# Substitutions in an antibody Fv against EspC

The target is the excreted virulence factor EspC (type VII ESX diderm) from Streptomyces sp. Ag109_O5-10.

Target sequence: MDMSSREIRMPLGEIVAVLQDLNEFVVSLDRLGSRQAAGTADEHTVVKFIADWDVARRLARARHVISVALDAQLSEEDNAEIDALCDQGHFYGTDGATSPSTDQSG

Starting Fv, with heavy chain (HC) and light chain (LC) each numbered sequentially: VH: EVQLVQSGAEVKKPGASVKVSCKASGFKSNNYELHWVRQRPGQGLEWIGWIFVLEGTTMFDPKFQGKARITVDASISTAYLELSRLRSDDTAVYYCSRRRFEYWGQGTLVTVSS VL: AVVMTQTPLSLPVTLGQPASISCKSSQSLVYAGEYTLLNWFQQRPGQSPKRLIYLASKRASGVPDRFSGSGSGTDFTLKISRVEAEDLGVYYCWQYVSEPPTFGQGTKLEIK

Folding the sequences together gives this model.
């Protein structure tokens, strides 16, 4: 499948809901990073944020919304190709996992 | 070969719990939800919930909230359905199925009787 | 929750003749103005369910072309152009536009 020429339609309301969640997480993590550099937050603060803002469940919901759009608009073969690409991720917490920035010069 | 294989039949008394397993094999990716569906004797299909196999996020039909628990052990590609405080009307065949329902397990009969 | 209503609940058929099953939803199943998130399943006696139709009208892999799905909005139809003995069993419609996804009650296809 040629990813660069394919377009997926989503209801605007769903796009905005996902964007709102992502904006909250990105802004909050940026602020927590600044506090950590200033010595006013630590790794316990980040863990509490993830729990208190329900970040994991809200991200899983956003993933599901995108998956429904793909399921509705792509063939089974194309969806299987996308599933395989997503499986190649660098997942934290698995033994032997490598961060995305390793192996690159530049 | 791609398949979903479930654990064997169970016989339980009212008030007990049961844990049904669904092992995925031959799939090239773990990037999907797995559904649990039940079918009581002589009745239609009822959706229970899904779990995202890679990390364990769940969604449930409200009528199964607090009754059903869905978990996954990603290291062995196995999902589980646990039902608590069993009643006789929980007697059913329980199926697992992949996100698009393109693959179904063979079903697990759970019988609840005194 | 979205209620899916199938009619008839039992459909006596003669082999070689057409059959038609209706499914109505309590709300529109249209997604993004274009896609209808409705599936049809077949369950033969003693077997697990099998997907026949997705997106209201698309046949799943390996499904014979005597099966066809149609409809939009809230009214849907599954048709079998010529019923064969292997088609006997129960047929379910299923929606996934709204959570929780829900099944119809089923329509049993049986020999007249």
């Amino acid at each position: 499948m040629d990813m660069s020429s394919r377009e997926i339609r989503m209801p605007l309301g769903e796009i905005v809901a996902v964007l709102q969640d992502l904006n909250e997480f990105v802004v909050s993590l940026d602020r927590l990073g600044s506090r950590q550099a200033a010595g006013t937050a630590d790794e316990h603060t980040v863990v509490k944020f993830i729990a208190d803002w329900d970040v994991a469940r809200r991200l899983a919901r956003a993933r599901h919304v995108i998956s429904v759009a793909l399921d509705a608009q792509l063939s089974e073969e194309d969806n299987a190709e996308i599933d395989a690409l997503c499986d190649q991720g660098h997942f934290y917490g698995t033994d032997g996992a490598t961060s995305p920035s390793t192996d690159q010069s530049g | 070969e791609v398949q979903l294989v479930q654990s064997g039949a169970e016989v339980k008394k009212p008030g007990a719990s049961v844990k049904v397993s669904c092992k995925a094999s031959g799939f090239k990716s773990n990037n999907y939800e797995l559904h649990w569906v039940r079918q009581r004797p002589g009745q239609g299909l009822e959706w229970i919930g899904w779990i995202f196999v890679l990390e364990g996020t769940t969604m449930f039909d409200p009528k199964f909230q607090g009754k059903a628990r869905i978990t996954v052990d990603a290291s062995i590609s196995t999902a589980y359905l646990e039902l608590s405080r069993l009643r006789s009307d929980d007697t059913a065949v329980y199926y697992c199925s992949r996100r698009r329902f393109e693959y179904w397990g063979q079903g697990t009969l759970v019988t609840v009787s005194s | 929750a979205v209620v899916m209503t199938q009619t008839p609940l039992s459909l006596p058929v003669t082999l070689g003749q057409p059959a038609s099953i209706s499914c109505k939803s309590s709300q529109s199943l249209v997604y993004a103005g274009e896609y209808t998130l409705l599936n049809w399943f077949q369950q033969r006696p003693g077997q697990s369910p099998k997907r026949l139709i997705y997106l209201a009208s698309k046949r799943a892999s390996g499904v014979p072309d005597r099966f066809s799905g149609s409809g939009s909005g809230t009214d849907f139809t599954l048709k079998i152009s010529r019923v064969e003995a292997e088609d006997l069993g129960v047929y379910y419609c299923w929606q996934y536009v709204s959570e929780p996804p829900t099944f119809g009650q089923g329509t049993k296809l049986e020999i007249k």

All structures and binding effects here are computed predictions, not measurements, and may be mistaken.

Round 1. LC A32K replaces a small CDR-L1 residue resting against target Pro11. The variant is expected to be a much weaker binder than the starting design, which is kept. No reliable pose emerges, perhaps because a long, positive side chain fits poorly near target Arg9.

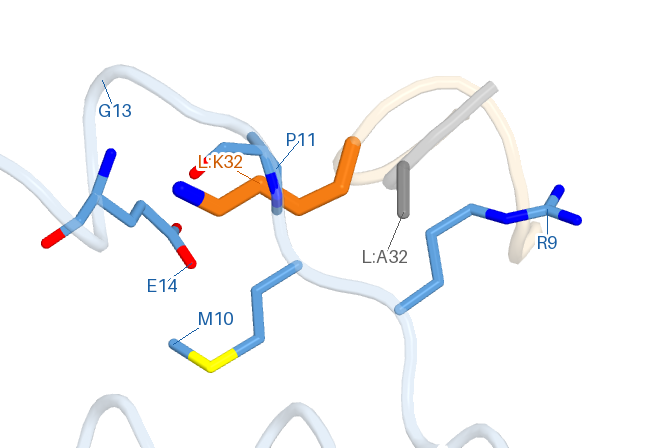
LC A32K overlaid on the earlier pose near target Arg9, Pro11 and Glu14, with the old side chain gray, the new one orange and target residues blue. Each close-up shows one of several predicted models, with close polar atoms joined by dashes; the text follows the consensus of the predictions, so the two can differ.

Round 2. HC S29N is paired with HC L54A. Ser29 in CDR-H1 contacts target Asp83 and Asp87, while Leu54 in CDR-H2 lies against target Phe91. The pair is expected to reduce affinity and is dropped. Asn29 hydrogen-bonds to Asp87, but Ala54 no longer reaches Phe91, and HC Phe52 loses its packing on target Arg63. Lost hydrophobic contact could be responsible, though neither substitution is tested alone.

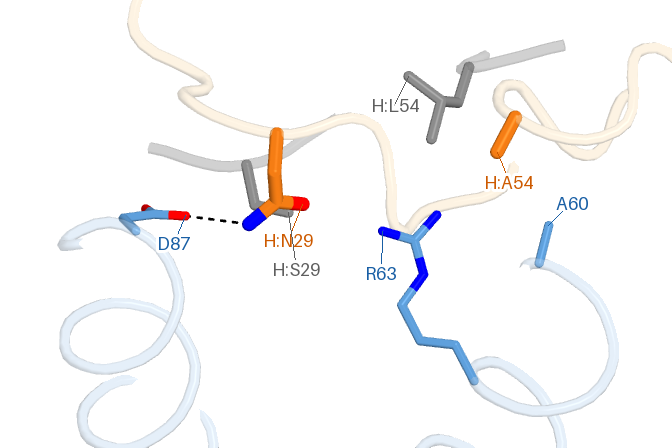
HC S29N and L54A near target Ala60, Arg63 and Asp87, with the old binder overlaid on the new pose.

Round 3. HC E55D shortens a CDR-H2 residue that leans on target Arg63 and forms a salt bridge with it. This is expected to enhance affinity, and it becomes the best design so far. Asp55 keeps the salt bridge, and LC Tyr96 gains contact with target Val68. The shorter acid may hold the same charge pair with less flexibility to lose.

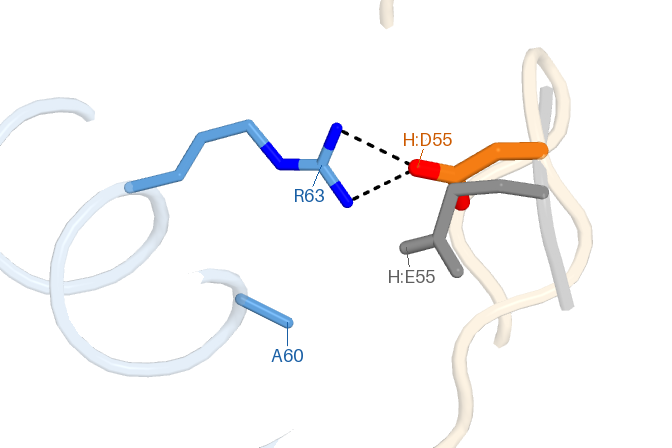
HC E55D beside target Ala60 and Arg63.

Round 4. HC K28P alters a CDR-H1 residue that only grazes target Asp87. Predicted affinity is essentially unchanged, so Lys28 stays. Proline is equally peripheral, which may explain the tolerance, although HC Arg100 loses its salt bridge to target Asp71 and its contact with target Asn79.

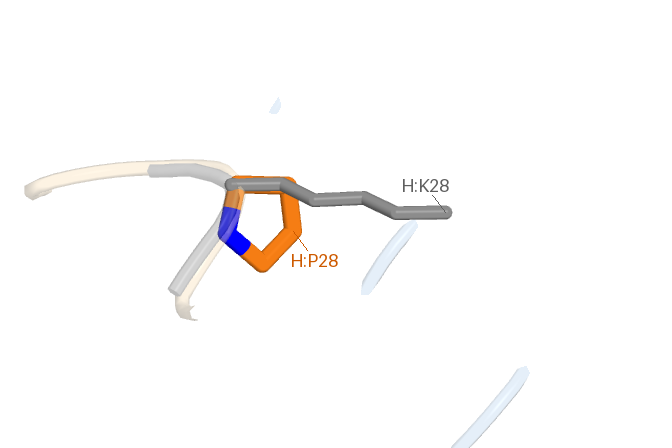
HC K28P, with no target residue near enough to draw.

Round 5. HC F52V comes with LC E99D. Phe52 sits against target Arg63, and Glu99 in CDR-L3 hydrogen-bonds to target His64. A weaker binder is expected, and both are discarded. Val52 still touches Arg63, but Asp99 has no lasting contact, and HC Asn31 lets go of target Asp83. The shorter acid may fall short of His64, though the smaller side chain at HC 52 could also contribute.

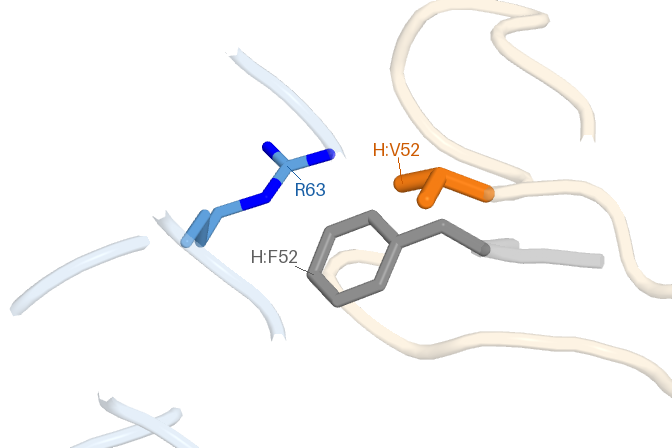
HC F52V beside target Arg63.

Round 6. HC T57S is combined with LC P101S. Thr57 in CDR-H2 touches target Ala60, while Pro101 in CDR-L3 has no persistent target contact. The variant is expected to be a stronger binder, and both substitutions join Asp55 in the best design so far. HC Ser57 hydrogen-bonds to target Arg63, while LC Ser101 stays off the target. The new bond is a plausible cause, but an effect on the LC loop cannot be excluded.

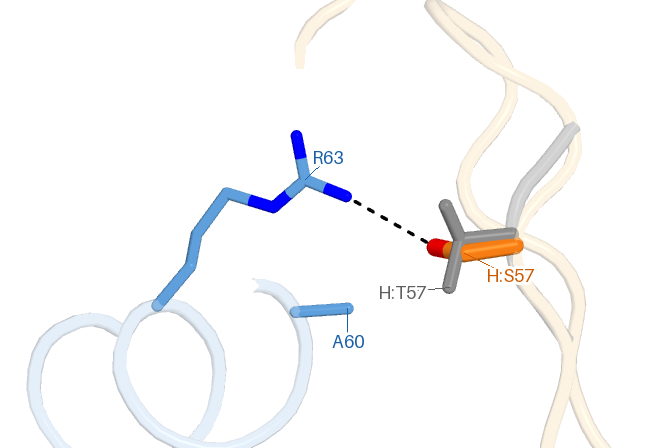
HC T57S beside target Ala60 and Arg63.

Round 7. HC F101L changes a CDR-H3 residue that makes no steady contact with the target. Leucine is expected to enhance affinity and is carried forward. It makes no steady contact either, and HC Glu33 loses its packing on target His64 while keeping the hydrogen bond. The contacts do not explain the gain.

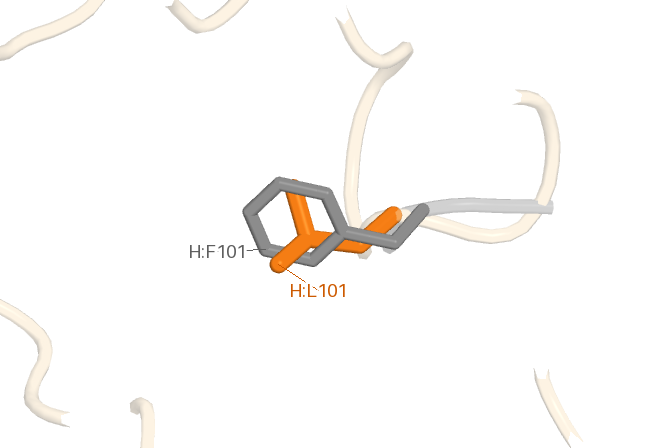
HC F101L, with no target residue near enough to draw.

Round 8. HC F52Y and HC S57E change two neighbors of target Arg63, the first packed against it and the second hydrogen-bonded to it. Together they are expected to reduce affinity sharply, so neither is kept. The complex has no dependable pose. An added hydroxyl and a longer acid may crowd this site, but their effects cannot be separated.

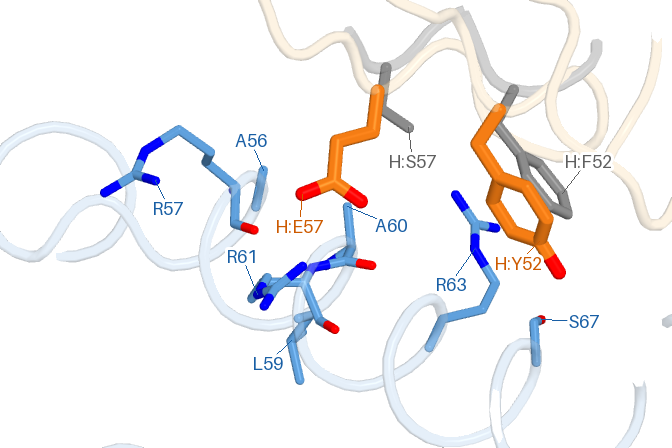
HC F52Y and S57E overlaid on the earlier pose near target Ala60, Arg61 and Arg63.

Round 9. HC S29K replaces a serine that now rests on target Asp83 and hydrogen-bonds to target Asp87. The prediction is a far weaker binder, and Ser29 remains. Lysine lies against target Ala84 and Asp87 without a hydrogen bond or salt bridge. A well-placed hydroxyl seems to matter more here than opposite charge.

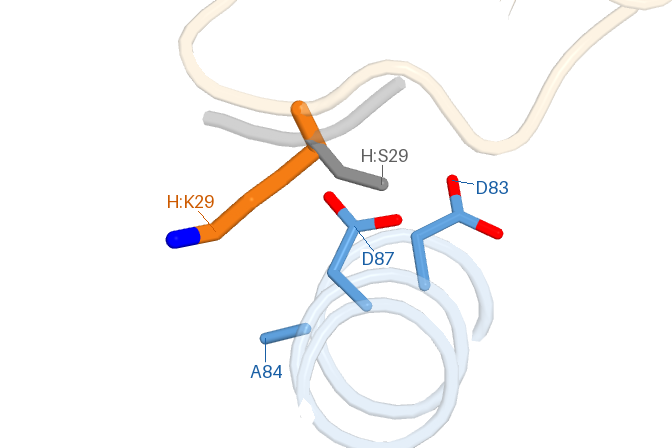
HC S29K beside target Asp83, Ala84 and Asp87.

Round 10. HC S29T accompanies LC A32S. Ser29 contacts target Asp83 and Asp87, while Ala32 now nestles against target Arg9, Met10 and Pro11 and forms a backbone hydrogen bond to Arg9. Affinity is expected to fall, and the pair is set aside. Thr29 preserves the serine's contacts, but Ser32 retains only packing on Arg9, and LC Tyr31 loses packing on target Glu14. This points toward the LC substitution without proving it.

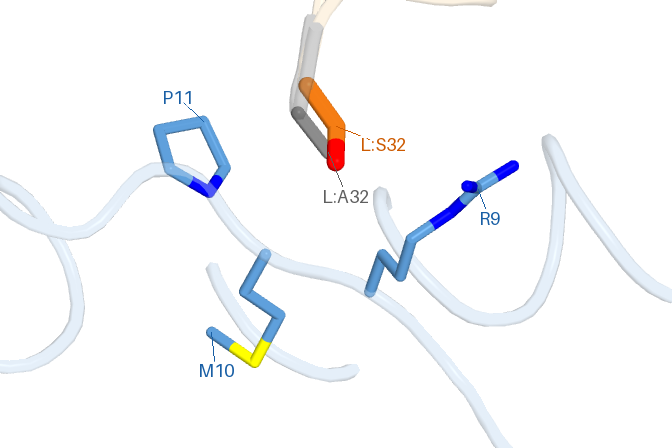
LC A32S beside target Arg9, Met10 and Pro11.

Round 11. HC E33V replaces the CDR-H1 glutamate that hydrogen-bonds to target His64. Valine is expected to reduce affinity greatly and is not adopted. It makes no stable target contact, and LC Tyr96 leaves target Val68. The likely cost is the hydrogen bond, which a nonpolar side chain cannot supply.

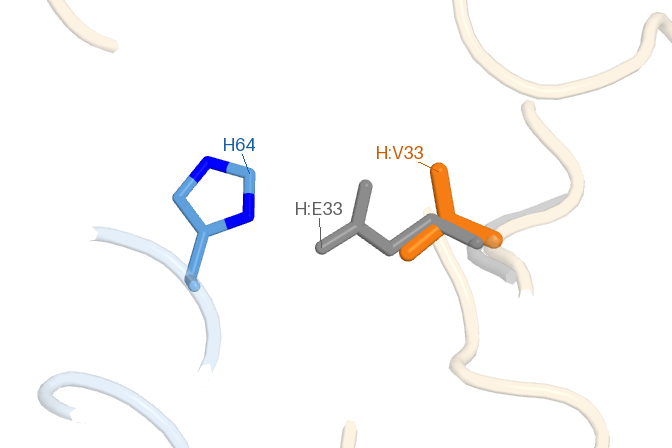
HC E33V near target His64.

Round 12. HC E33D shortens that same partner of target His64 while keeping its charge. This variant is also expected to be a much weaker binder, so Glu33 stays. No convincing pose is found. Taken with valine, this suggests that the position needs both glutamate's reach and its polar tip.

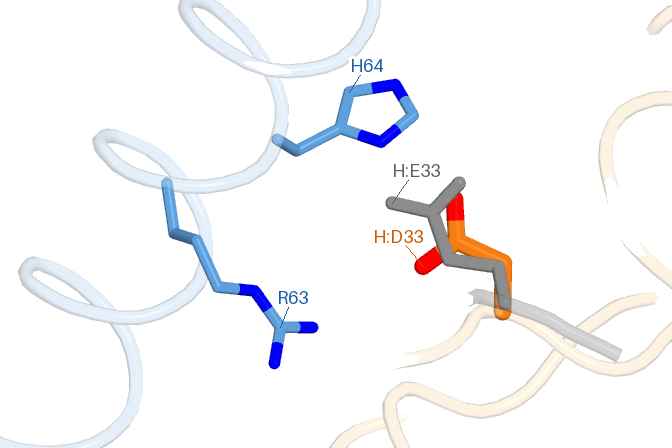
HC E33D near target Arg63 and His64.

Round 13. HC S29R and HC D55W replace the serine bonded to target Asp87 and the aspartate paired with target Arg63. A large loss of affinity is expected, and the best design so far stands. The variant has no well-defined pose. Tryptophan cannot form the salt bridge, and arginine may share lysine's poor fit at HC 29; either could be responsible.

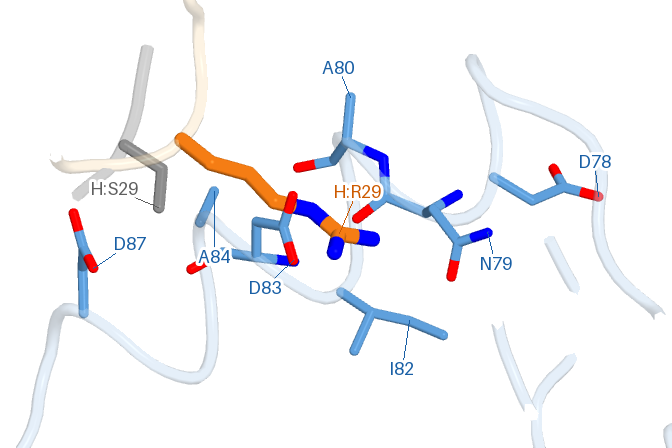
HC S29R overlaid on the earlier pose near target Asp83, Ala84 and Asp87.

Round 14. LC L37E puts an acid in place of a CDR-L1 leucine that brushes target Val68 and Ala72. The expected result is a much weaker binder, and leucine is retained. The pose becomes uncertain, possibly because a charge beside these nonpolar residues loses water without gaining a partner.

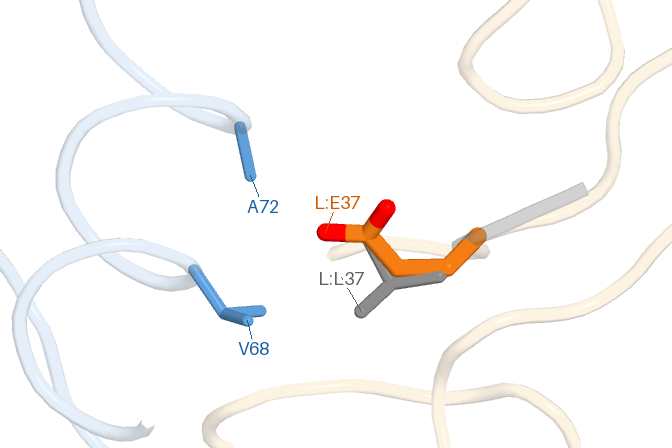
LC L37E overlaid on the earlier pose near target Val68 and Ala72.

Round 15. LC L55F enlarges a CDR-L2 residue that sits on target Ala72. It is expected to reduce affinity substantially and is left out. Phenylalanine still touches Ala72, but HC Asn30 loses its backbone hydrogen bond to target Asp87, and LC Ala32 loses contact with target Pro11. Losses in both chains suggest that the ring shifts the whole Fv.

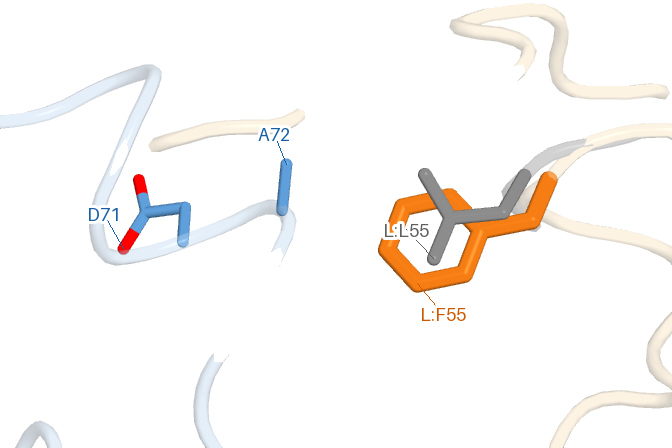
LC L55F beside target Asp71 and Ala72.

The best design overall comes from round 7 and carries HC E55D, T57S and F101L with LC P101S. It is expected to be a much stronger binder than the starting Fv, and its interface is modelled with confidence.

Final sequence: VH: EVQLVQSGAEVKKPGASVKVSCKASGFKSNNYELHWVRQRPGQGLEWIGWIFVLDGSTMFDPKFQGKARITVDASISTAYLELSRLRSDDTAVYYCSRRRLEYWGQGTLVTVSS VL: AVVMTQTPLSLPVTLGQPASISCKSSQSLVYAGEYTLLNWFQQRPGQSPKRLIYLASKRASGVPDRFSGSGSGTDFTLKISRVEAEDLGVYYCWQYVSEPSTFGQGTKLEIK

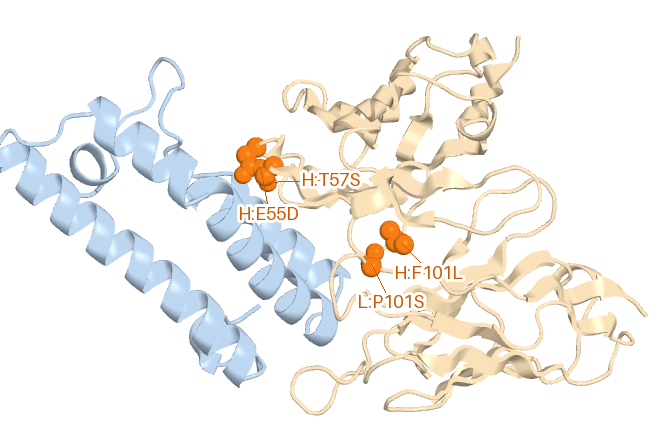
The final complex, with the target pale blue, the binder pale orange and side chains that differ from the start as orange spheres.

Against this target, the predictions favor polar side chains of the appropriate length. Target Arg63 suits a short acid at HC 55, with HC Ser57 and Phe52 alongside. Target His64 takes hydrogen bonds from the longer acids HC Glu33 and LC Glu99, and packing from HC Trp50. Target Asp87 favors a small hydroxyl at HC 29. Salt bridges that were not directly varied also carry the modelled interface: HC Arg99 and Arg100 to target Asp71, LC Glu34 to target Arg9, and LC Arg51 to target Glu76.

At nonpolar sites, the predictions favor alanine at LC 32 against target Pro11, leucine at LC 37 and LC 55 near target Ala72, and probably leucine at HC 54 against target Phe91. Leucine is also preferred at HC 101, away from direct contact. They argue against shortening HC Glu33, placing lysine at HC 29 or LC 32, putting an acid at LC 37, or enlarging LC 55 to an aromatic ring.